Interface mutations in a minibinder against a bacterial fumarylacetoacetase-like protein

Target, a bacterial fumarylacetoacetase-like C-terminal domain-containing protein: MSFNPDIDTYIPGKIICVGMNYRSHIKEQDGRFPGKPVLFSKAPSCIIKNKENIIYPAEVRQLDYEVELAVVVGEKIKNVTRGKVYEHIYGYTIMNDITARDIQKNESQWYRAKSFDTFGPIGPVIVKKDRITSPCNLNLRSYVNGELRQNGNTLDMIFGVYELISYISRSITLEAGDLISTGTPSGVGIFMKEKKLLKPGDTVTCEIDKIGILENKIIKETD

Starting minibinder, 82 residues: MLFKDLDEDEVEDRIKPWLFKAIDQLDNAGYKIYIDDFEVDYEKRIVTVKIKSTSGKLFRLTVVFSEDLKVLSAKLEQVKSF

In silico complex, binder last:
């Protein structure tokens, strides 16, 4: 059976994410350029789809957004050189890497802060790789209630898509259906001058060239 | 390896030192910028990066390659239009 995911039912086998992969994002937090990709994960149980609600957990005080280009793996990748990565990719989608900043700051591992139920919006579609032949020049934007927050381009990545996947595949086997989220540009709420974090009632929108618009509303957890 | 043999991902990788240097120059000058576009002219071996500021200024980074992948020039300039 060939791998042919439907965005409406797709749940990744694993989600590998990259921190500090956009120059602009590193600079807004006064960080240092990493010498190699900074990897972390989100639990696949956090996945929700376009137009589904992000639940603001009762214990969270600082909820934030991150527009990211996400790569859907099409077939097994292990020890693949940069030049061979394209043939193993299925396509691309948008991930909103929702984060509880207060938890992220207070725990040594980001896993929980990134993995609450609903913290992984993806969509609106999976665009097959032949419709995005070069992922190195895609504009990314995010909006909260129509106000522009992030406005970047994948050219700003420290580690480009193919380089990143090649690096990961040297130590971690990637399976068909795995999701690689490739980082976020500047403009996340916590680092804005007046800290513009998400609140219940907000609508967050993520947009990436050639993919579309992913939109989710924030609702308060009952209880 | 010759410039004509590179795909855009490989070209992206080779311009990053000059791109990030250009971004640093604009940051140090007080601009808040974002990258608008990336274009490769394979016949002339010219790579163009279009950069915009939040204040509405436009900048163009132009990197020129030799056939055998040496960088012949890299120039950042403010422009009135792309």
């Amino acid at each position: 059976m060939s791998f042919n995911p439907d965005i409406d039912t797709y749940i990744p086998g694993k989600i590998i994410c990259v921190g500090m992969n956009y120059r602009s994002h590193i600079k807004e937090q006064d960080g240092r350029f990493p010498g190699k990709p900074v990897l972390f994960s989100k639990a696949p149980s956090c996945i929700i789809k376009n137009k589904e609600n992000i639940i603001y957990p009762a214990e969270v005080r600082q909820l934030d957004y991150e527009v990211e280009l996400a790569v859907v793996v099409g077939e097994k990748i292990k020890n693949v050189t940069r030049g061979k990565v394209y043939e193993h990719i299925y396509g691309y989608t948008i991930m909103n890497d929702i984060t509880a900043r207060d938890i992220q700051k207070n725990e040594s591992q980001w896993y929980r802060a990134k993995s609450f139920d609903t913290f992984g919006p993806i969509g609106p579609v999976i665009v097959k790789k032949d419709r995005i032949t070069s992922p190195c020049n895609l504009n990314l934007r995010s909006y909260v209630n129509g106000e522009l927050r992030q406005n970047g381009n994948t050219l700003d990545m420290i580690f480009g898509v193919y380089e990143l996947i090649s690096y990961i595949s040297r130590s971690i086997t990637l399976e068909a259906g795995d999701l690689i989220s490739t980082g976020t540009p500047s403009g996340v709420g916590i680092f804005m001058k007046e800290k513009k974090l998400l609140k219940p009632g907000d609508t967050v929108t993520c947009e990436i060239d050639k993919i579309g618009i992913l939109e989710n509303k924030i609702i308060k957890e009952t209880d | 390896m010759l410039f004509k043999d590179l795909d855009e991902d490989e070209v992206e990788d080779r311009i990053k030192p000059w791109l990030f240097k250009a971004i640093d120059q604009l940051d140090n000058a007080g601009y808040k910028i974002y990258i608008d576009d990336f274009e490769v002219d394979y016949e002339k071996r010219i790579v163009t990066v279009k950069i915009k500021s939040t204040s509405g200024k436009l900048f163009r980074l132009t990197v020129v390659f030799s056939e055998d992948l040496k960088v012949l020039s890299a120039k950042l300039e403010q422009v009135k239009s792309f």

The site centred on target C136, L155 and I158, bordered by asparagines (N137, N139, N151, N153) and charged residues (R23, K27, R82, D156, E163). The binder met it mainly through helix 1 and strand 1. All structures and binding effects described here were computed and would need to be confirmed by experiment. Each trial was made on, and compared with, the best design so far, termed the template.

Trial 1. I35R with F38H, both in strand 1, was predicted to impair binding. Binder I35 had rested against target N153, L155 and D156, and binder F38 against target C136, N137 and L155. The variant could not be placed reliably, so its contacts were unknown. Polar replacements probably suited the surface around target L155 poorly, although the two effects could not be separated.

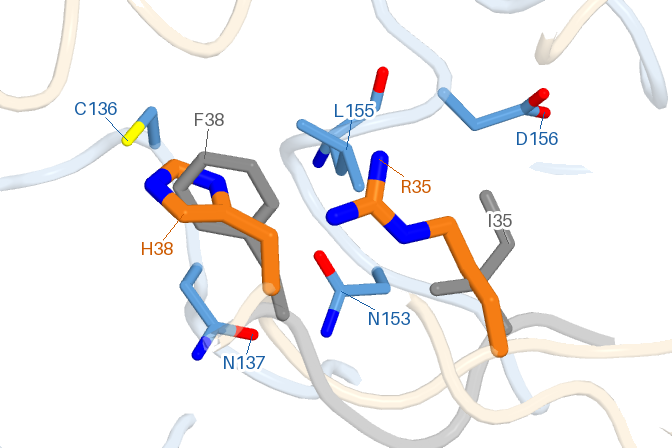
I35R and F38H, laid onto the template's pose near target C136, N137 and L155, with old side chains gray, new ones orange and target residues blue. The close-ups each come from a single predicted structure, whose polar contacts are dashed; some don't hold up in repeat predictions, and the text doesn't count them.

Trial 2. F20Y, in helix 1, was predicted to be tolerated. Binder F20 had contacted target R23 and I158, whereas tyrosine kept only the R23 contact. Either aromatic ring appeared adequate beside the arginine, and the hydroxyl offered no evident benefit. F20 was retained.

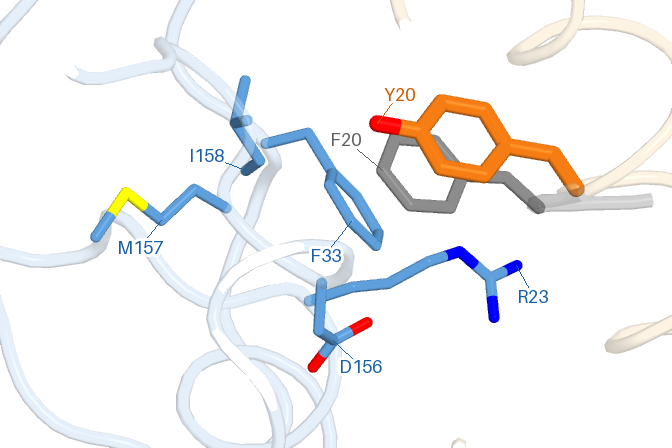
F20Y beside target R23, F33 and I158.

Trial 3. With F38M, in strand 1, predicted affinity rose sharply. Methionine preserved the backbone hydrogen bond to target N137 and the contact with L155, but gave up the ring's packing against C136 and N137. Binder F20 gained contact with target D156, while binder L19 and V49 eased away from target L155. A flexible, unbranched hydrophobic chain may have let the surfaces settle together better than a rigid ring did. This variant became the template.

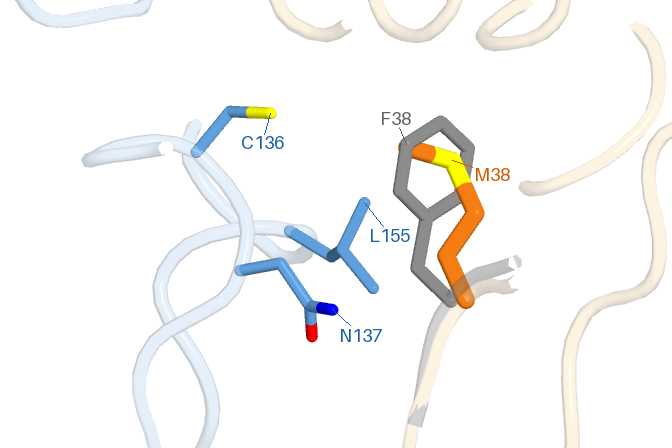
F38M beside target C136, N137 and L155.

Trial 4. L19F, in helix 1, was predicted to be severely damaging. Binder L19 had only grazed target L155. The phenylalanine pressed against that residue, as did binder V49, but binder I35 lost contact with target L155 and D156. The larger ring plausibly crowded the centre of the interface at the expense of strand 1.

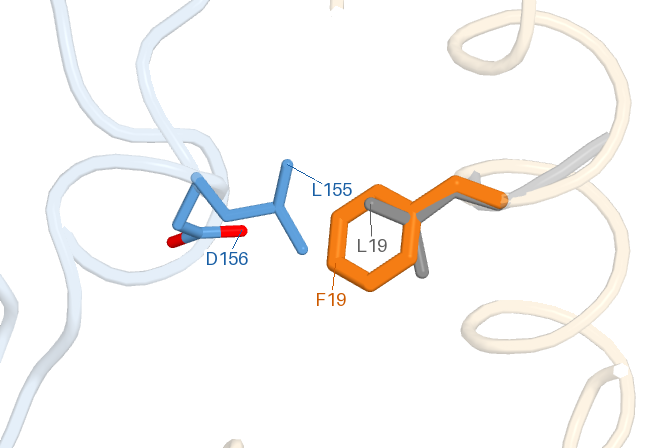
L19F beside target L155 and D156.

Trial 5. D24E, in helix 1, left predicted affinity essentially unchanged. In the template, binder D24 formed a salt bridge with target K27, whereas the longer glutamate found no stable partner. New contacts from binder D9, F20 and D27 to target S134, F33 and K27, respectively, may have offset the loss. The mutation was not kept.

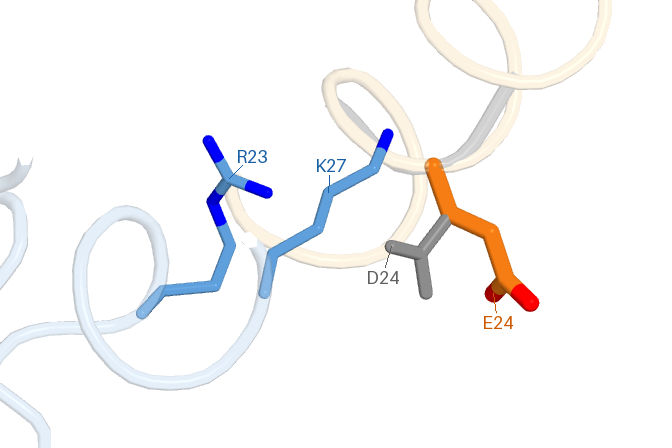
D24E near target R23 and K27.

Trial 6. Predicted affinity fell steeply with D27L, in helix 1. A salt bridge from binder D27 to target R23 gave way to leucine packing against target K27, and binder F20 lost contact with target D156. Nonpolar contact was apparently a poor substitute for charge pairing at this basic patch.

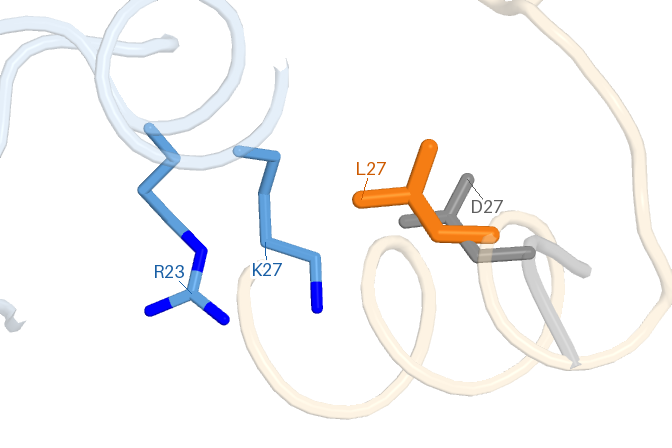
D27L near target R23 and K27.

Trial 7. F20N was predicted to impair binding. The binder's ring had lain against target R23, D156 and I158, but asparagine reached only R23, albeit with an added hydrogen bond. Binder D13 also lost packing against target R82, and binder K16 its hydrogen bond to the backbone of target I158. Together with F20Y, this suggested that a broad aromatic surface mattered more here than a hydrogen bond.

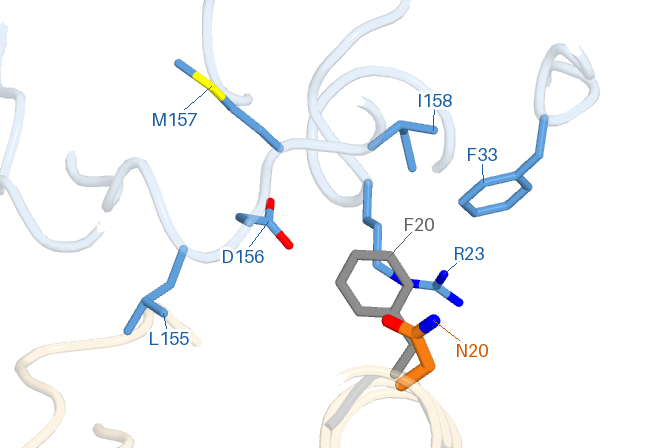
F20N among target R23, F33, D156 and I158.

Trial 8. D13R, a charge reversal in helix 1, was predicted to be advantageous. Binder D13 had formed a salt bridge with target R82 but lay close to the acidic target E163. Arginine still packed against R82 despite their like charges, and binder E10 took over the salt bridge. Relief of the repulsion from E163, with R82 still paired, may explain the gain. D13R joined F38M in the template.

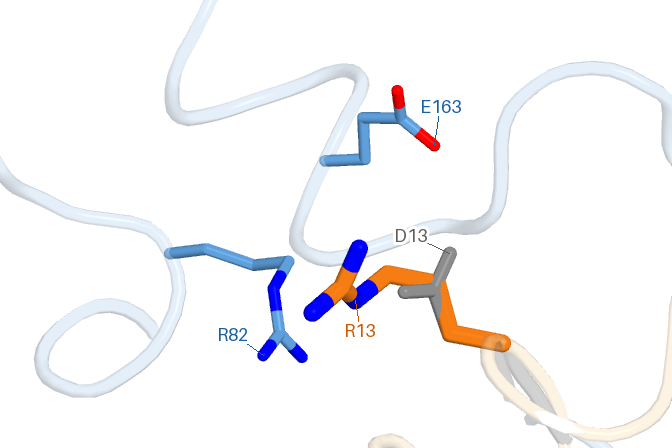
D13R near target R82 and E163.

Trial 9. D36N, in strand 1, was predicted to be neutral. Both residues hydrogen-bonded to target N139 through the binder's backbone, an interaction unlikely to depend on side-chain charge. The template kept D36.

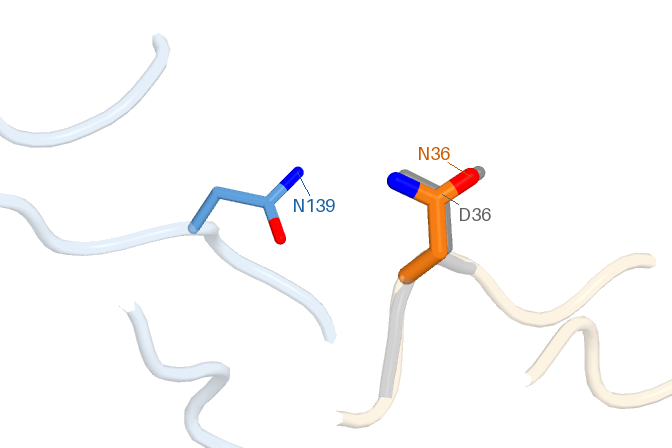
D36N beside target N139.

Trial 10. D37S with M38K, both in strand 1, was predicted to impair binding greatly. Binder D37 had hydrogen-bonded to target N137, which serine scarcely reached. Binder K38 kept the backbone hydrogen bond to N137 and lay against target N137 and L155, while binder L19 and V49 returned to L155. The lost hydrogen bond, a charge beside a hydrophobic residue, or both could have been responsible.

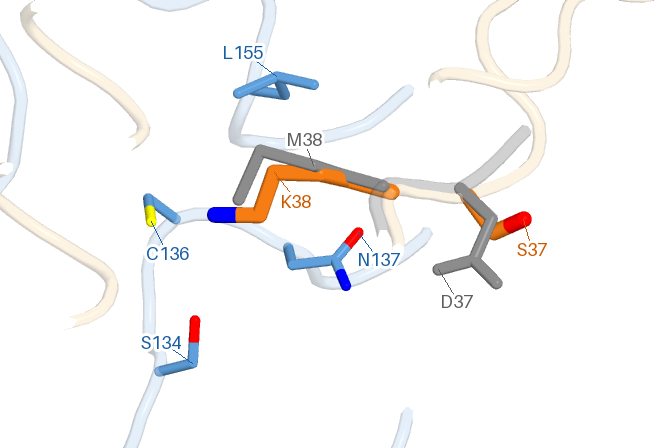
D37S and M38K near target C136, N137 and L155.

Trial 11. Predicted affinity rose with I23L, in helix 1. Leucine, like isoleucine, lay against target R23, but its backbone also formed a hydrogen bond to that residue. Binder D24 gained a salt bridge with target K27. Moving the side-chain branch away from the backbone may have let the helix sit more comfortably against this basic patch. I23L was carried forward.

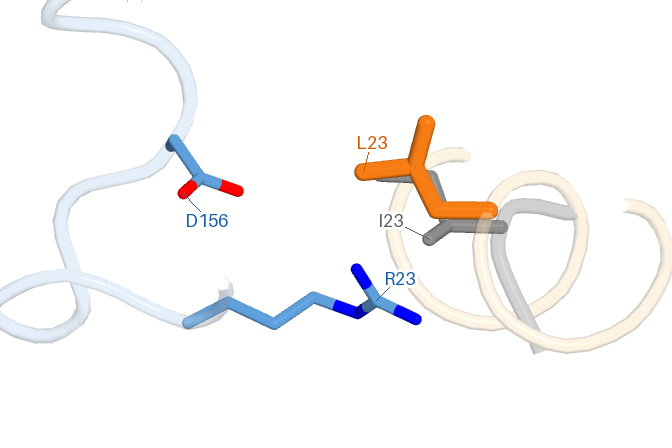
I23L beside target R23 and D156.

Trial 12. D36K was predicted to be tolerated. The backbone hydrogen bond to target N139 persisted, although lysine approached the similarly charged target R141 and binder L23 lost its backbone hydrogen bond to target R23. As with D36N, the position appeared to act mainly through its backbone. The template was unchanged.

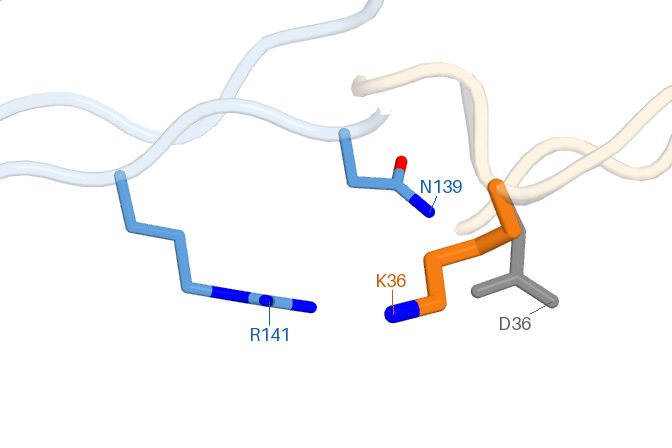
D36K near target N139 and R141.

Trial 13. D9N with E12A, early in helix 1, was predicted to improve binding. Binder D9 had paired with target R82 and touched Y162. Asparagine gave up the salt bridge, hydrogen-bonded to the backbone of target T133 and C136, and nestled against P135, C136 and Y162. Binder A12 kept the glutamate's contact with target C136 but not with L155. Unlike a carboxylate, an amide can donate hydrogen bonds, which may have suited this loop, and alanine may have made room. Neither mutation was tested alone, and both entered the template.

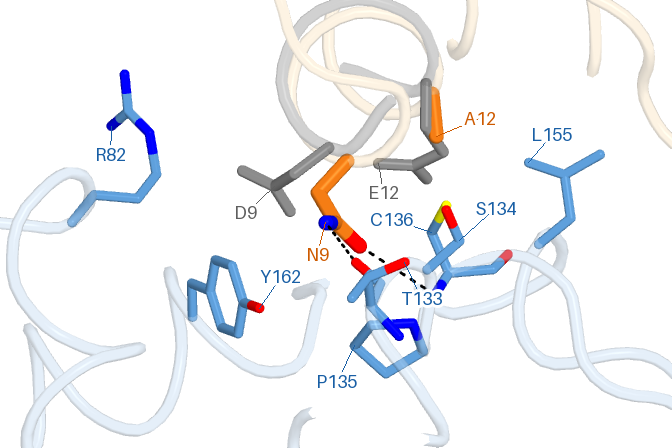
D9N and E12A near target R82, T133, P135, C136 and Y162.

Trial 14. R13Q with L23H, both in helix 1, was predicted to be damaging. Binder Q13 exchanged contact with target R82 for a hydrogen bond to target E163. Binder H23 still touched target R23, with a side-chain hydrogen bond replacing the backbone one. However, binder F20 lost contact with target F33 and D156, and binder D24 its salt bridge with target K27. These losses may have outweighed the new bonds, but could not be assigned to either mutation.

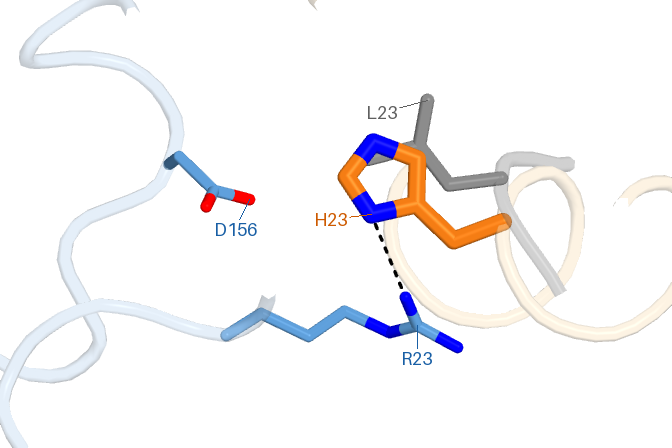
L23H beside target R23 and D156.

Trial 15. With K16Y, in helix 1, predicted affinity fell. Both lysine and tyrosine hydrogen-bonded to the backbone of target M157, so the direct contacts did not explain the result. Binder F20 lost contact with target D156, possibly because the new ring, one helical turn away, disturbed it.

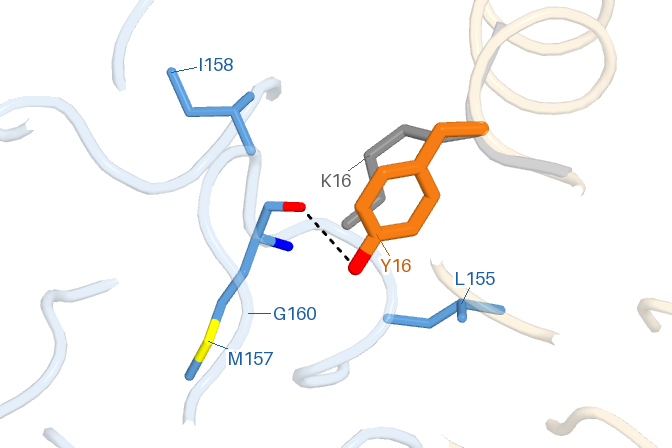
K16Y near target L155, M157 and I158.

Trial 16. E8T with L23Y, both in helix 1, was predicted to impair binding. Binder T8 preserved the glutamate's hydrogen bond to target S134. Binder Y23 still touched target R23 and added packing and a hydrogen bond with target D156, but lost the backbone hydrogen bond to R23. Binder F20 and I35 both lost contact with D156, and binder D24 its salt bridge with target K27. Tyrosine may have displaced its neighbours, although an effect of E8T could not be excluded.

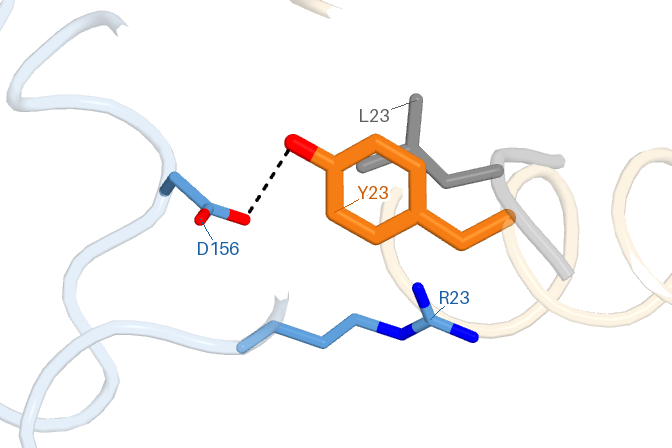
L23Y beside target R23 and D156.

The best design overall was that of trial 13, which carried D9N, E12A, D13R, I23L and F38M. It was predicted to bind far better than the starting design, and its interface was modelled with confidence.

Final sequence: MLFKDLDENEVARRIKPWLFKALDQLDNAGYKIYIDDMEVDYEKRIVTVKIKSTSGKLFRLTVVFSEDLKVLSAKLEQVKSF

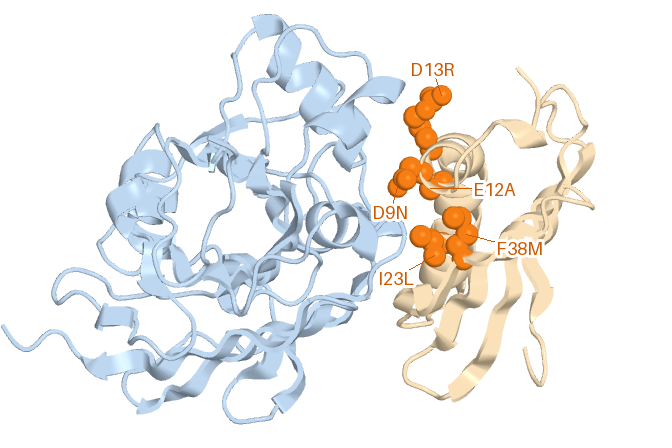
The final complex, with the target pale blue, the binder pale orange and side chains that differ from the start as orange spheres.

Overall, the predictions favored moderately sized aliphatic side chains around target L155, supplied by binder L19, I35 and M38. Phenylalanine at binder position 19 or 38 was strongly disfavored, and double mutants placing polar or charged residues at 35 or 38 also fared worse. Strand 1 held target N137 and N139 through the side chain of binder D37 and the backbone of positions 36 and 38, with 36 accepting acidic, neutral or basic residues.

At target R23 and K27, the predictions favored an aromatic ring at binder position 20, leucine at 23 and aspartate at 27, while either acidic residue served at 24. Toward the target loop from T133 to C136, they favored binder N9 and A12 together. Near target R82 and E163, arginine was preferred to aspartate at binder position 13, with binder E10 providing the salt bridge. The models argued against tyrosine at binder position 16 and, on the evidence of double mutants only, against rings at 23, where added contacts came with losses nearby.